The target is a response regulator from Hyphobacterium sp., or possibly one domain of it.

Target sequence: MSRLVDIERKVTLLHVEDDDGDAFLTQRAFREMSSSIDLVRVTGGQDALQFIKRKGPYGDAPRTGCVLLDLNMANGDGLWLLDRMKELDASQQVPTVVLSGAPDCVAETRGYRFVSCAIVKPDNQAAFERLMAAVRRVTAMTIGIAA

Starting nanobody, numbered sequentially along the chain: EVQLVESGGGLVQAGDSLRLSCTASGRTISDFNVAWFRQAPGKEREFVSVIYVSLGLTDYADSVRGRFSISADSAKNTVYLQMNSLKPEDTAVYYCAVKEVKWRGNYEKEDTYDHWGQGTQVTVSS

Backbone model:
């Protein structure tokens, strides 16, 4: 039997975040999930939409498995992105975790069915653990891990 | 345009320490995330460590965590990689690389880095 290299069934987590410090800290936290998550940061909603649709500079991008969206970005295009994502075909729909002022992961139903929860942006280790747990739950069907 | 020069490589014994330097010119290192990557014989280049210089945030590959330490000296426009408790498995060409803040992608991935040094050889004998 030939030696099989495990094919990683990683889910691409698209982190839409304009603050570099928050992006760094989030990426560092998600290293704990690096066997099942491949985190990719973009800095705004337009880049995020192009990544999801695999257009422009992102023509070769992997399929997005989950979006992590900071609604409080300085350019204000988080809600714009949600509105554009509402228009996506069912085959391109992407479960989304929204970082906002809302406590805990609660399904968002105000016209954005693909928003699986909204959670307070983490500022400590316990908050990052809660965020990682939310992402794990949202992506469980696609991660394919036995751990 | 930024130019990077690595130095400090050499031949050492297992258990020894070595400090690598990455000196930048043309731009201040405070404008960047600065990373070390390494490439062992017959292997692909792999992430070692990164520092977000202006905020002092750091991260490490699991294989070096606890043994390697990354730091910056902005006055000398230099990033250091202190490598302690070296093992033969640490033998590689070590590269420094920089990427702009407001990065896209993932700081562990070599293809997100804009500028690279030429590399410095580290050889750890048993």
């Amino acid at each position: 039997m030939s030696r099989l290299v495990d094919i990683e069934r990683k889910v691409t987590l698209l982190h839409v975040e304009d603050d570099d410090g928050d992006a760094f800290l989030t990426q560092r936290a998600f290293r704990e999930m690096s066997s099942s998550i491949d985190l990719v940061r973009v800095t705004g909603g337009q880049d995020a939409l192009q990544f999801i649709k695999r257009k422009g500079p992102y023509g070769d991008a992997p399929r997005t498995g989950c979006v992590l969206l900071d609604l409080n970005m300085a350019n204000g295009d988080g809600l714009w992105l949600l509105d554009r994502m509402k228009e996506l075909d069912a085959s391109q729909q992407v479960p989304t975790v929204v970082l906002s002022g809302a406590p805990d992961c609660v399904a968002e139903t105000r016209g954005y069915r693909f928003v699986s929860c909204a959670i307070v942006k983490p500022d400590n280790q316990a908050a990052f653990e809660r965020l990682m747990a939310a992402v794990r739950r949202v992506t469980a069907m696609t991660i394919g891990i036995a751990a | 345009e930024v130019q990077l020069v690595e130095s400090g490589g050499g031949l050492v014994q297992a258990g020894d320490s070595l400090r690598l330097s990455c000196t930048a010119s043309g731009r201040t290192i405070s404008d960047f995330n600065v990373a070390w990557f390494r490439q062992a014989p017959g292997k692909e280049r792999e992430f070692v460590s990164v520092i977000y210089v202006s905020l002092g945030l750091t991260d490490y590959a699991d294989s070096v965590r606890g043994r390697f330490s990354i730091s910056a000296d902005s006055a000398k426009n230099t990033v250091y990689l202190q490598m302690n408790s070296l093992k033969p498995e640490d033998t590689a060409v070590y590269y420094c690389a920089v990427k702009e803040v407001k990065w896209r992608g993932n700081y562990e991935k070599e293809d997100t880095y804009d500028h690279w040094g030429q590399g410095t050889q580290v050889t750890v004998s048993s």

All structures and changes in binding described here were predicted by computation, and none was observed in an experiment.

## Step 1: N33M + N106D + Y107A

The N33M + N106D + Y107A variant's predicted affinity sank far below that of the starting design, which was kept. In CDR3, Y107 had rested against target F24 and Q27 and formed hydrogen bonds involving the backbone at Q27 and R28. Its neighbour N106 had touched Q27 and hydrogen-bonded to the target backbone at L39, while N33 in CDR1 only grazed F24. The variant could not be placed reliably on the target. Losing the tyrosine ring was a plausible cause, but the swaps were not separated.

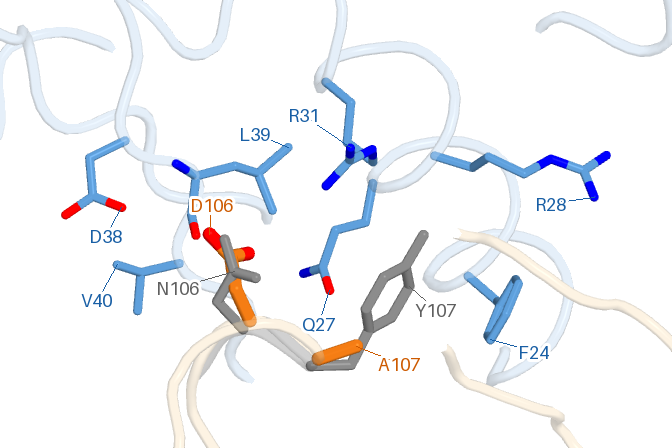
Y107A and N106D, overlaid on the earlier pose near target F24, Q27, R28 and L39, with old side chains gray, new ones orange and target residues blue. Only one of the repeated predictions is pictured each time, with dashes for its possible hydrogen bonds; the text counts only contacts that most of the models share.

## Step 2: T28S + Y52F

With T28S + Y52F built in, the nanobody was predicted to be a tighter partner, and both swaps were carried forward. Binder position 28, in CDR1, had no consistent contact before or after. In CDR2, F52 lay against target D20 and F24 just as the tyrosine had. Dropping the hydroxyl may have suited the nonpolar surroundings of F24, but the unchanged contacts did not explain the gain or show which swap produced it.

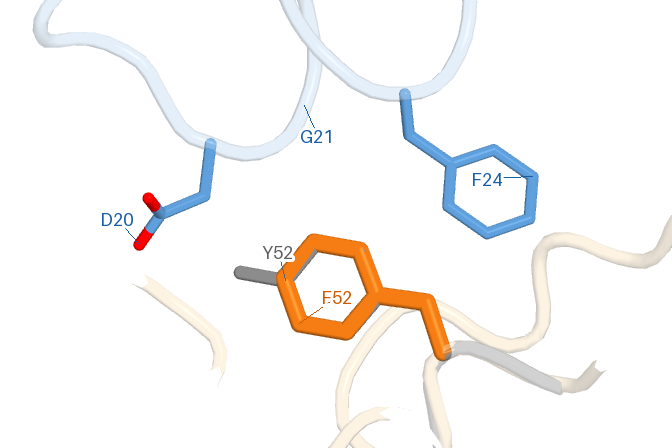
Y52F beside target D20, G21 and F24.

## Step 3: N33L

N33L was expected to strengthen the complex, and it joined the best design so far. Where the polar asparagine had only brushed target F24, leucine settled against the ring, a natural pairing of hydrophobic groups. Elsewhere, binder D59 came into contact with F24, and binder W103 gained a hydrogen bond to target Q27. The benefit may therefore have come partly from a better fit of the surrounding loops.

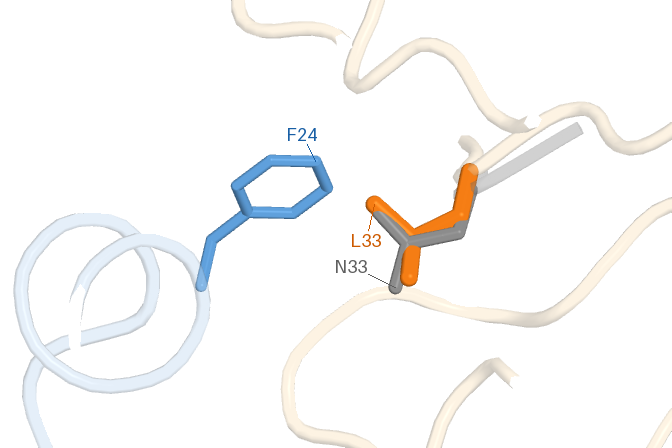
N33L next to target F24.

## Step 4: F52L + E108L + D111S

The F52L + E108L + D111S variant's modelled affinity stayed about level with the best design so far, and the swaps were dropped. L52 kept the contacts with target D20 and F24, suggesting that an aromatic ring was not essential there. In CDR3, L108 gave up the glutamate's salt bridge to target R31 but still lay against that arginine, whose side chain has a nonpolar stretch. Binder position 111 made no lasting contact either way. The salt bridge appeared dispensable, unless another swap masked its loss.

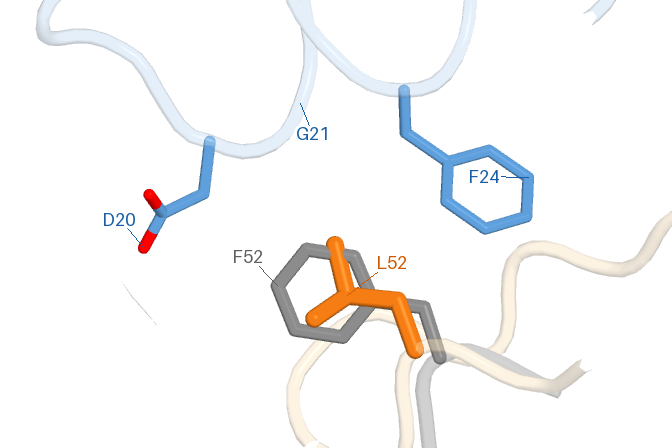
F52L beside target D20, G21 and F24.

## Step 5: Y107K + E108N

With Y107K + E108N, the nanobody was predicted to be a much looser partner, and the pair was discarded. No dependable binding pose emerged. Lysine replaced the ring that had lain against target F24 and Q27, bringing positive charge near target R28 and R31, while asparagine removed a negative partner for R31. Since step 4 had tolerated an uncharged residue at binder position 108, Y107K was the likelier culprit.

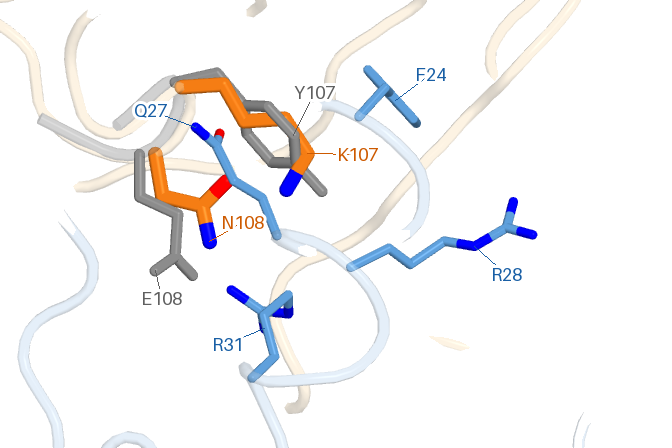
Y107K and E108N, overlaid on the earlier pose near target F24, Q27, R28 and R31.

## Step 6: L55M

L55M was expected to leave the strength of the complex essentially unchanged, so leucine stayed. This CDR2 residue had just skimmed target G21, and the longer, more flexible methionine made fuller contact with it. Glycine has no side chain to pack around, which may be why the closer approach brought no clear benefit.

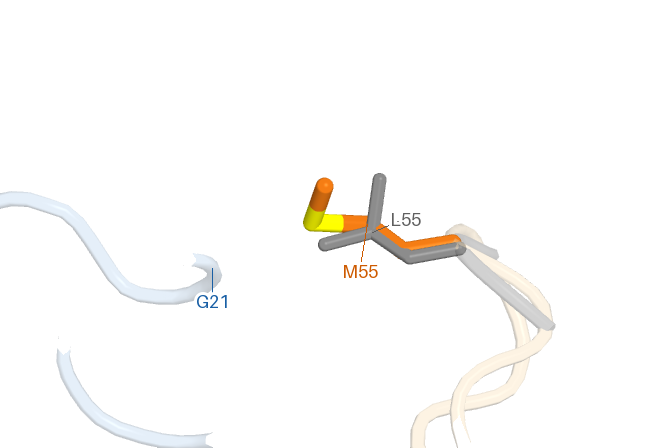
L55M next to target G21.

## Step 7: F52W + W103Y + E108I

The F52W + W103Y + E108I variant's computed affinity fell far below the best design so far, and it was set aside. W103, in CDR3, had spread across target D20, A23, F24, Q27 and R41. The smaller tyrosine kept the contacts and hydrogen bonds with Q27 and R41 but no longer reached the others. The bulkier W52 added contact with target G21, and I108 touched target R31 without a salt bridge.

Binder D59 also lost contact with F24, and binder K102 lost its backbone hydrogen bond to D20. Removing the broad tryptophan ring at 103 seemed the likeliest cause, although crowding by W52 could have contributed.

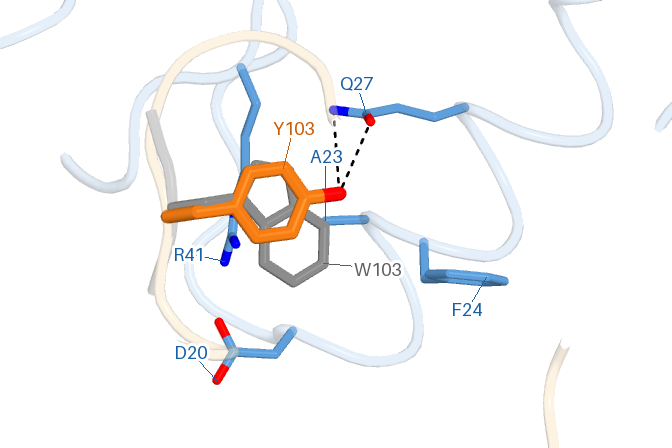
W103Y among target D20, A23, F24, Q27 and R41.

## Step 8: L57D

With L57D, the nanobody was predicted to be about as tight a partner as before, and the swap was not kept. In CDR2, L57 had touched target F24 and L25, whereas aspartate reached only F24. Elsewhere, binder R104 gained a hydrogen bond to target Y58. Putting a charge beside hydrophobic residues is often costly, so the tolerance suggested that this position was partly exposed to water, or that the new bond compensated.

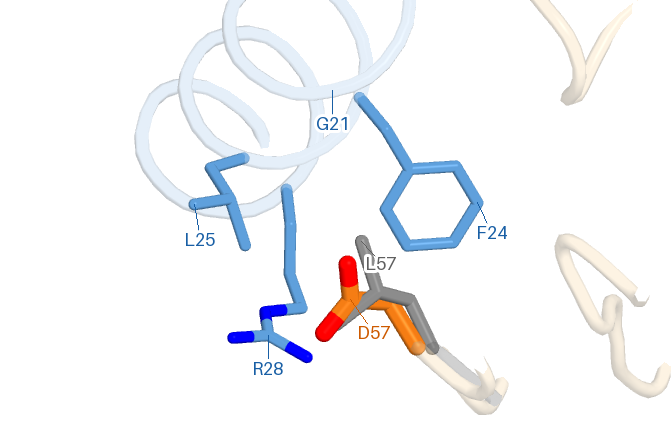
L57D near target G21, F24, L25 and R28.

## Step 9: R104K

R104K was expected to make little difference to the strength of the complex, and arginine was retained. In the best design so far, this CDR3 residue only grazed target R41 and Y58. Lysine formed a salt bridge with target D47, as the arginine had in the starting design. Surface salt bridges often add little, because both charges already interact well with water, and that may have applied here.

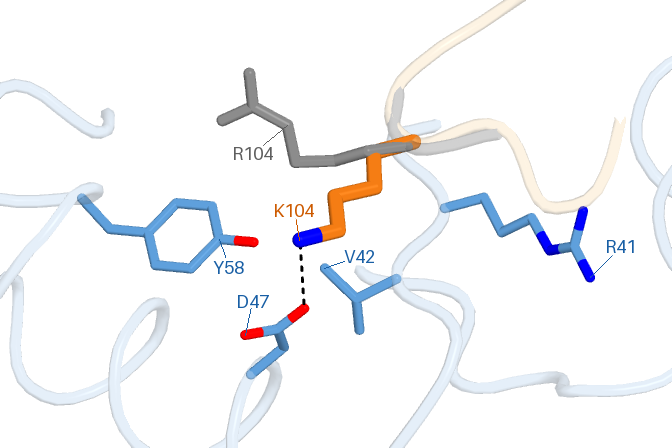
R104K near target R41, D47 and Y58.

## Step 10: K102H

The K102H variant's predicted affinity held roughly level with the best design so far, which stood. K102, in CDR3, had hydrogen-bonded to the target backbone at D18 and lain against D20, with its charge close to the similarly charged target R41. Histidine eased that repulsion, touched target D18, D20 and T43, and added a hydrogen bond to D20, but lost the one to D18. The backbone hydrogen bond to D20 survived, and the gains and losses apparently balanced.

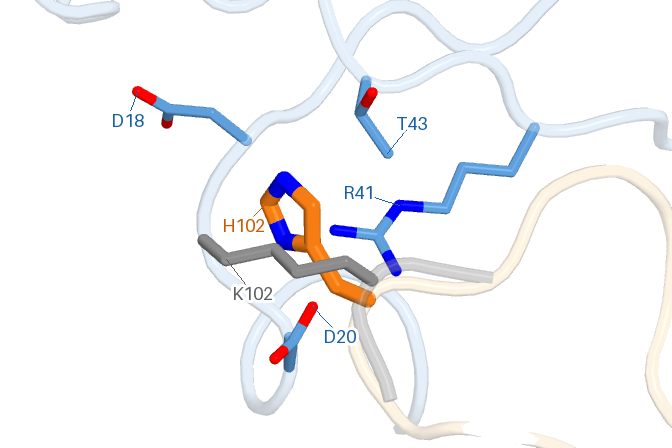
K102H among target D18, D20, R41 and T43.

## Step 11: L33I

With L33I, the nanobody was modelled as neither a clearly tighter nor a looser partner, so leucine remained. Isoleucine, which branches closer to the backbone, did not maintain leucine's contact with target F24. That this cost so little suggested that direct contact was not the whole explanation for step 3. An aliphatic side chain of this size may also have helped by supporting neighbouring binder residues.

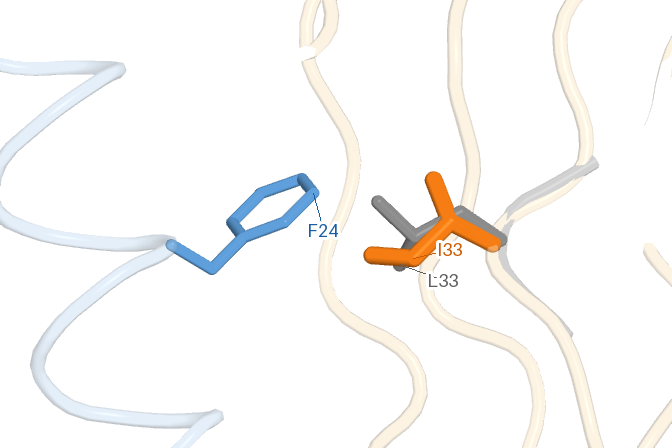
L33I near target F24.

## Step 12: D59Y + E108Q

D59Y + E108Q was expected to weaken the complex greatly, and neither swap was kept. D59, in CDR2, had lain against target F24 and R28 and formed a salt bridge with R31, which E108 also engaged. The variant lacked both negative charges and could not be docked with any certainty. Given the tolerance at binder position 108 in step 4, suspicion fell mainly on replacing the small aspartate with a bulky, neutral ring.

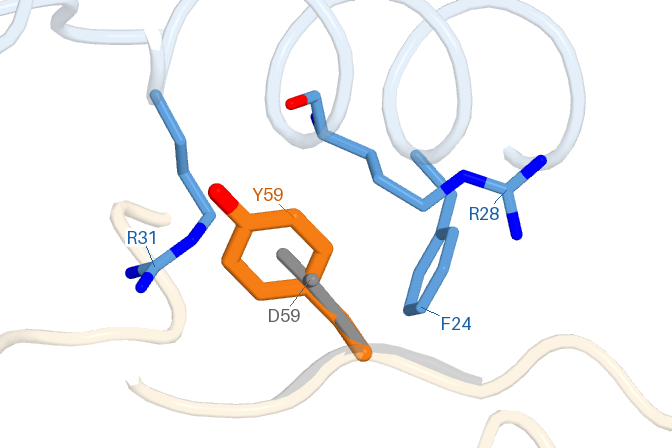
D59Y, overlaid on the earlier pose near target F24, R28 and R31.

## Step 13: Y107V

The Y107V variant's predicted affinity dropped far below the best design so far, and tyrosine stayed. This swap alone was enough to leave the nanobody without a reliable pose. Valine is hydrophobic but short, and probably could neither span target F24 and Q27 nor preserve the hydrogen bonding around Q27 and R28. The result supported the suspicion that losing Y107 had contributed to the outcomes of steps 1 and 5.

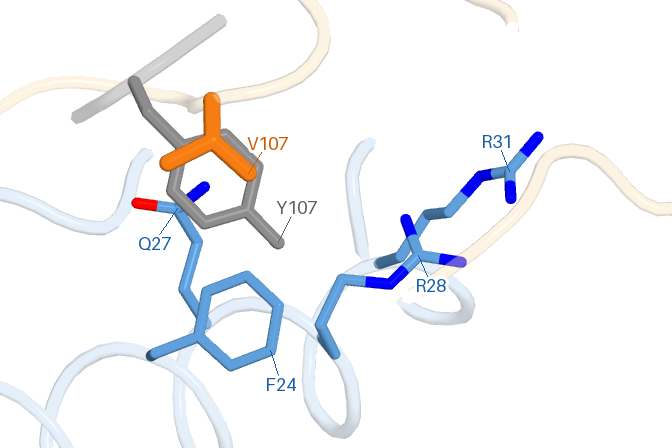
Y107V near target F24, Q27, R28 and R31.

## Step 14: L33F

With L33F, the nanobody was predicted to be a far looser partner, and the swap was rejected. Phenylalanine still touched target F24, but the hydrogen bond from binder W103 to target Q27, gained in step 3, disappeared. The larger ring may have crowded nearby residues and shifted CDR3. With leucine and isoleucine both accepted, the position appeared to have a size limit.

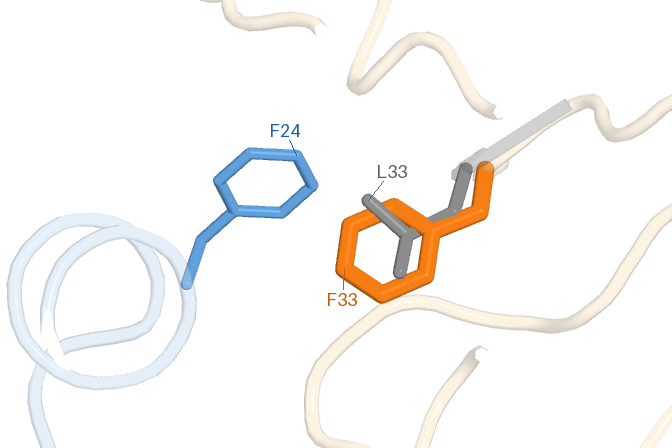
L33F next to target F24.

## Step 15: D59L

D59L was expected to weaken the complex severely, so aspartate was retained. Leucine is similar in shape and might have rested against target F24 and R28, but it could not form the salt bridge with R31, and no trustworthy pose was found. Binder E108 was still present and did not rescue it. Together with step 12, this pointed to a need for negative charge specifically at binder position 59.

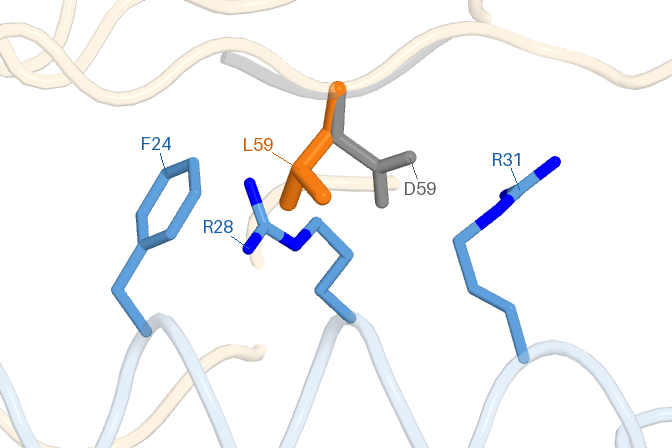
D59L, overlaid on the earlier pose near target F24, R28 and R31.

## Step 16: T58I + Y107A

The T58I + Y107A variant's computed affinity fell well short of the best design so far, and it was discarded. Once again, the model could not settle on a pose. T58, in CDR2, had made a backbone hydrogen bond to target R28, which a side-chain swap need not break. Alanine removed the ring lying against target F24 and Q27. In light of step 13, that could have explained the large loss, leaving the effect of T58I unknown.

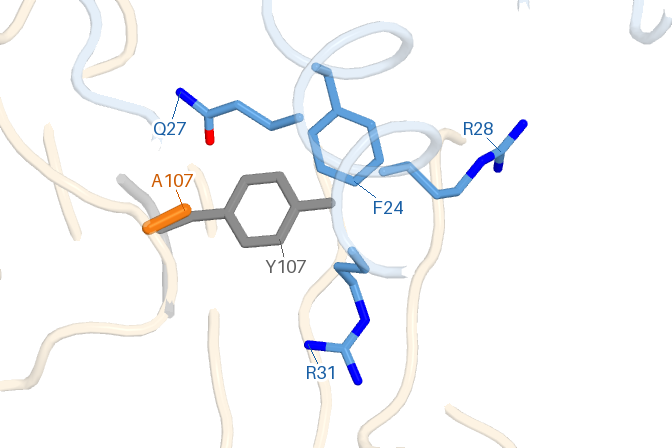
Y107A, overlaid on the earlier pose near target F24, Q27, R28 and R31.

## Step 17: K99I + V101L + E108L

With K99I + V101L + E108L, all in CDR3, the nanobody was predicted to be a tighter partner, and the swaps were carried forward. Binder position 99 had no persistent target contact before or after, and L101 only brushed target D20, as valine had. L108 lay against target R31 without the former salt bridge, while binder D59 gained packing against R31 and lost it against F24.

The new hydrophobic side chains may have steadied the loop or improved the fit around R31. The contacts did not settle this, and no swap could take the credit alone, especially as E108L had also been part of the neutral step 4.

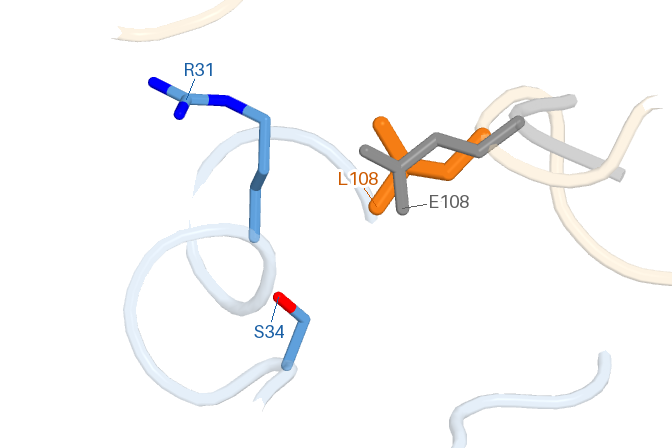
E108L beside target R31 and S34.

## The final design and what the target wants

The best design overall carried T28S + N33L + Y52F + K99I + V101L + E108L. It had a confidently modelled interface and was predicted to bind far better than the starting nanobody.

Final sequence: EVQLVESGGGLVQAGDSLRLSCTASGRSISDFLVAWFRQAPGKEREFVSVIFVSLGLTDYADSVRGRFSISADSAKNTVYLQMNSLKPEDTAVYYCAVIELKWRGNYLKEDTYDHWGQGTQVTVSS

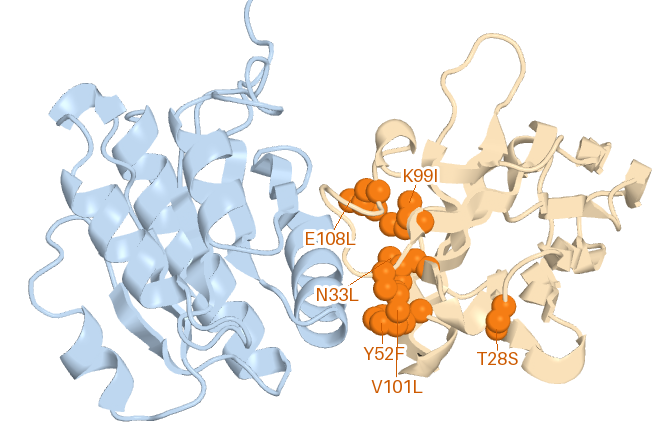
The whole final complex, with the target pale blue, the binder pale orange and the side chains that differ from the start shown as orange spheres.

The predictions favored a binder that surrounded target F24, on the helical face running from D20 to R31, with hydrophobic side chains. Binder Y107 had the strongest support, as every variant without it fared much worse. W103 also looked worth keeping for its broad ring and its hydrogen bond to target Q27, although it was never changed alone. Binder position 33 favored leucine or isoleucine, and position 52 accepted phenylalanine or leucine.

At target R31, the predictions favored a small acidic partner at binder position 59, accompanied by framework D62, while position 108 could be leucine. Binder G105 and N106 hydrogen-bonded to the target strand at R41 and L39, though their importance was not isolated. Positions 55, 57, 102 and 104 each tolerated a swap without clear gain.

The changes to avoid, by these predictions, were replacing Y107, removing the charge of D59, putting phenylalanine at 33 and, less certainly, shrinking W103.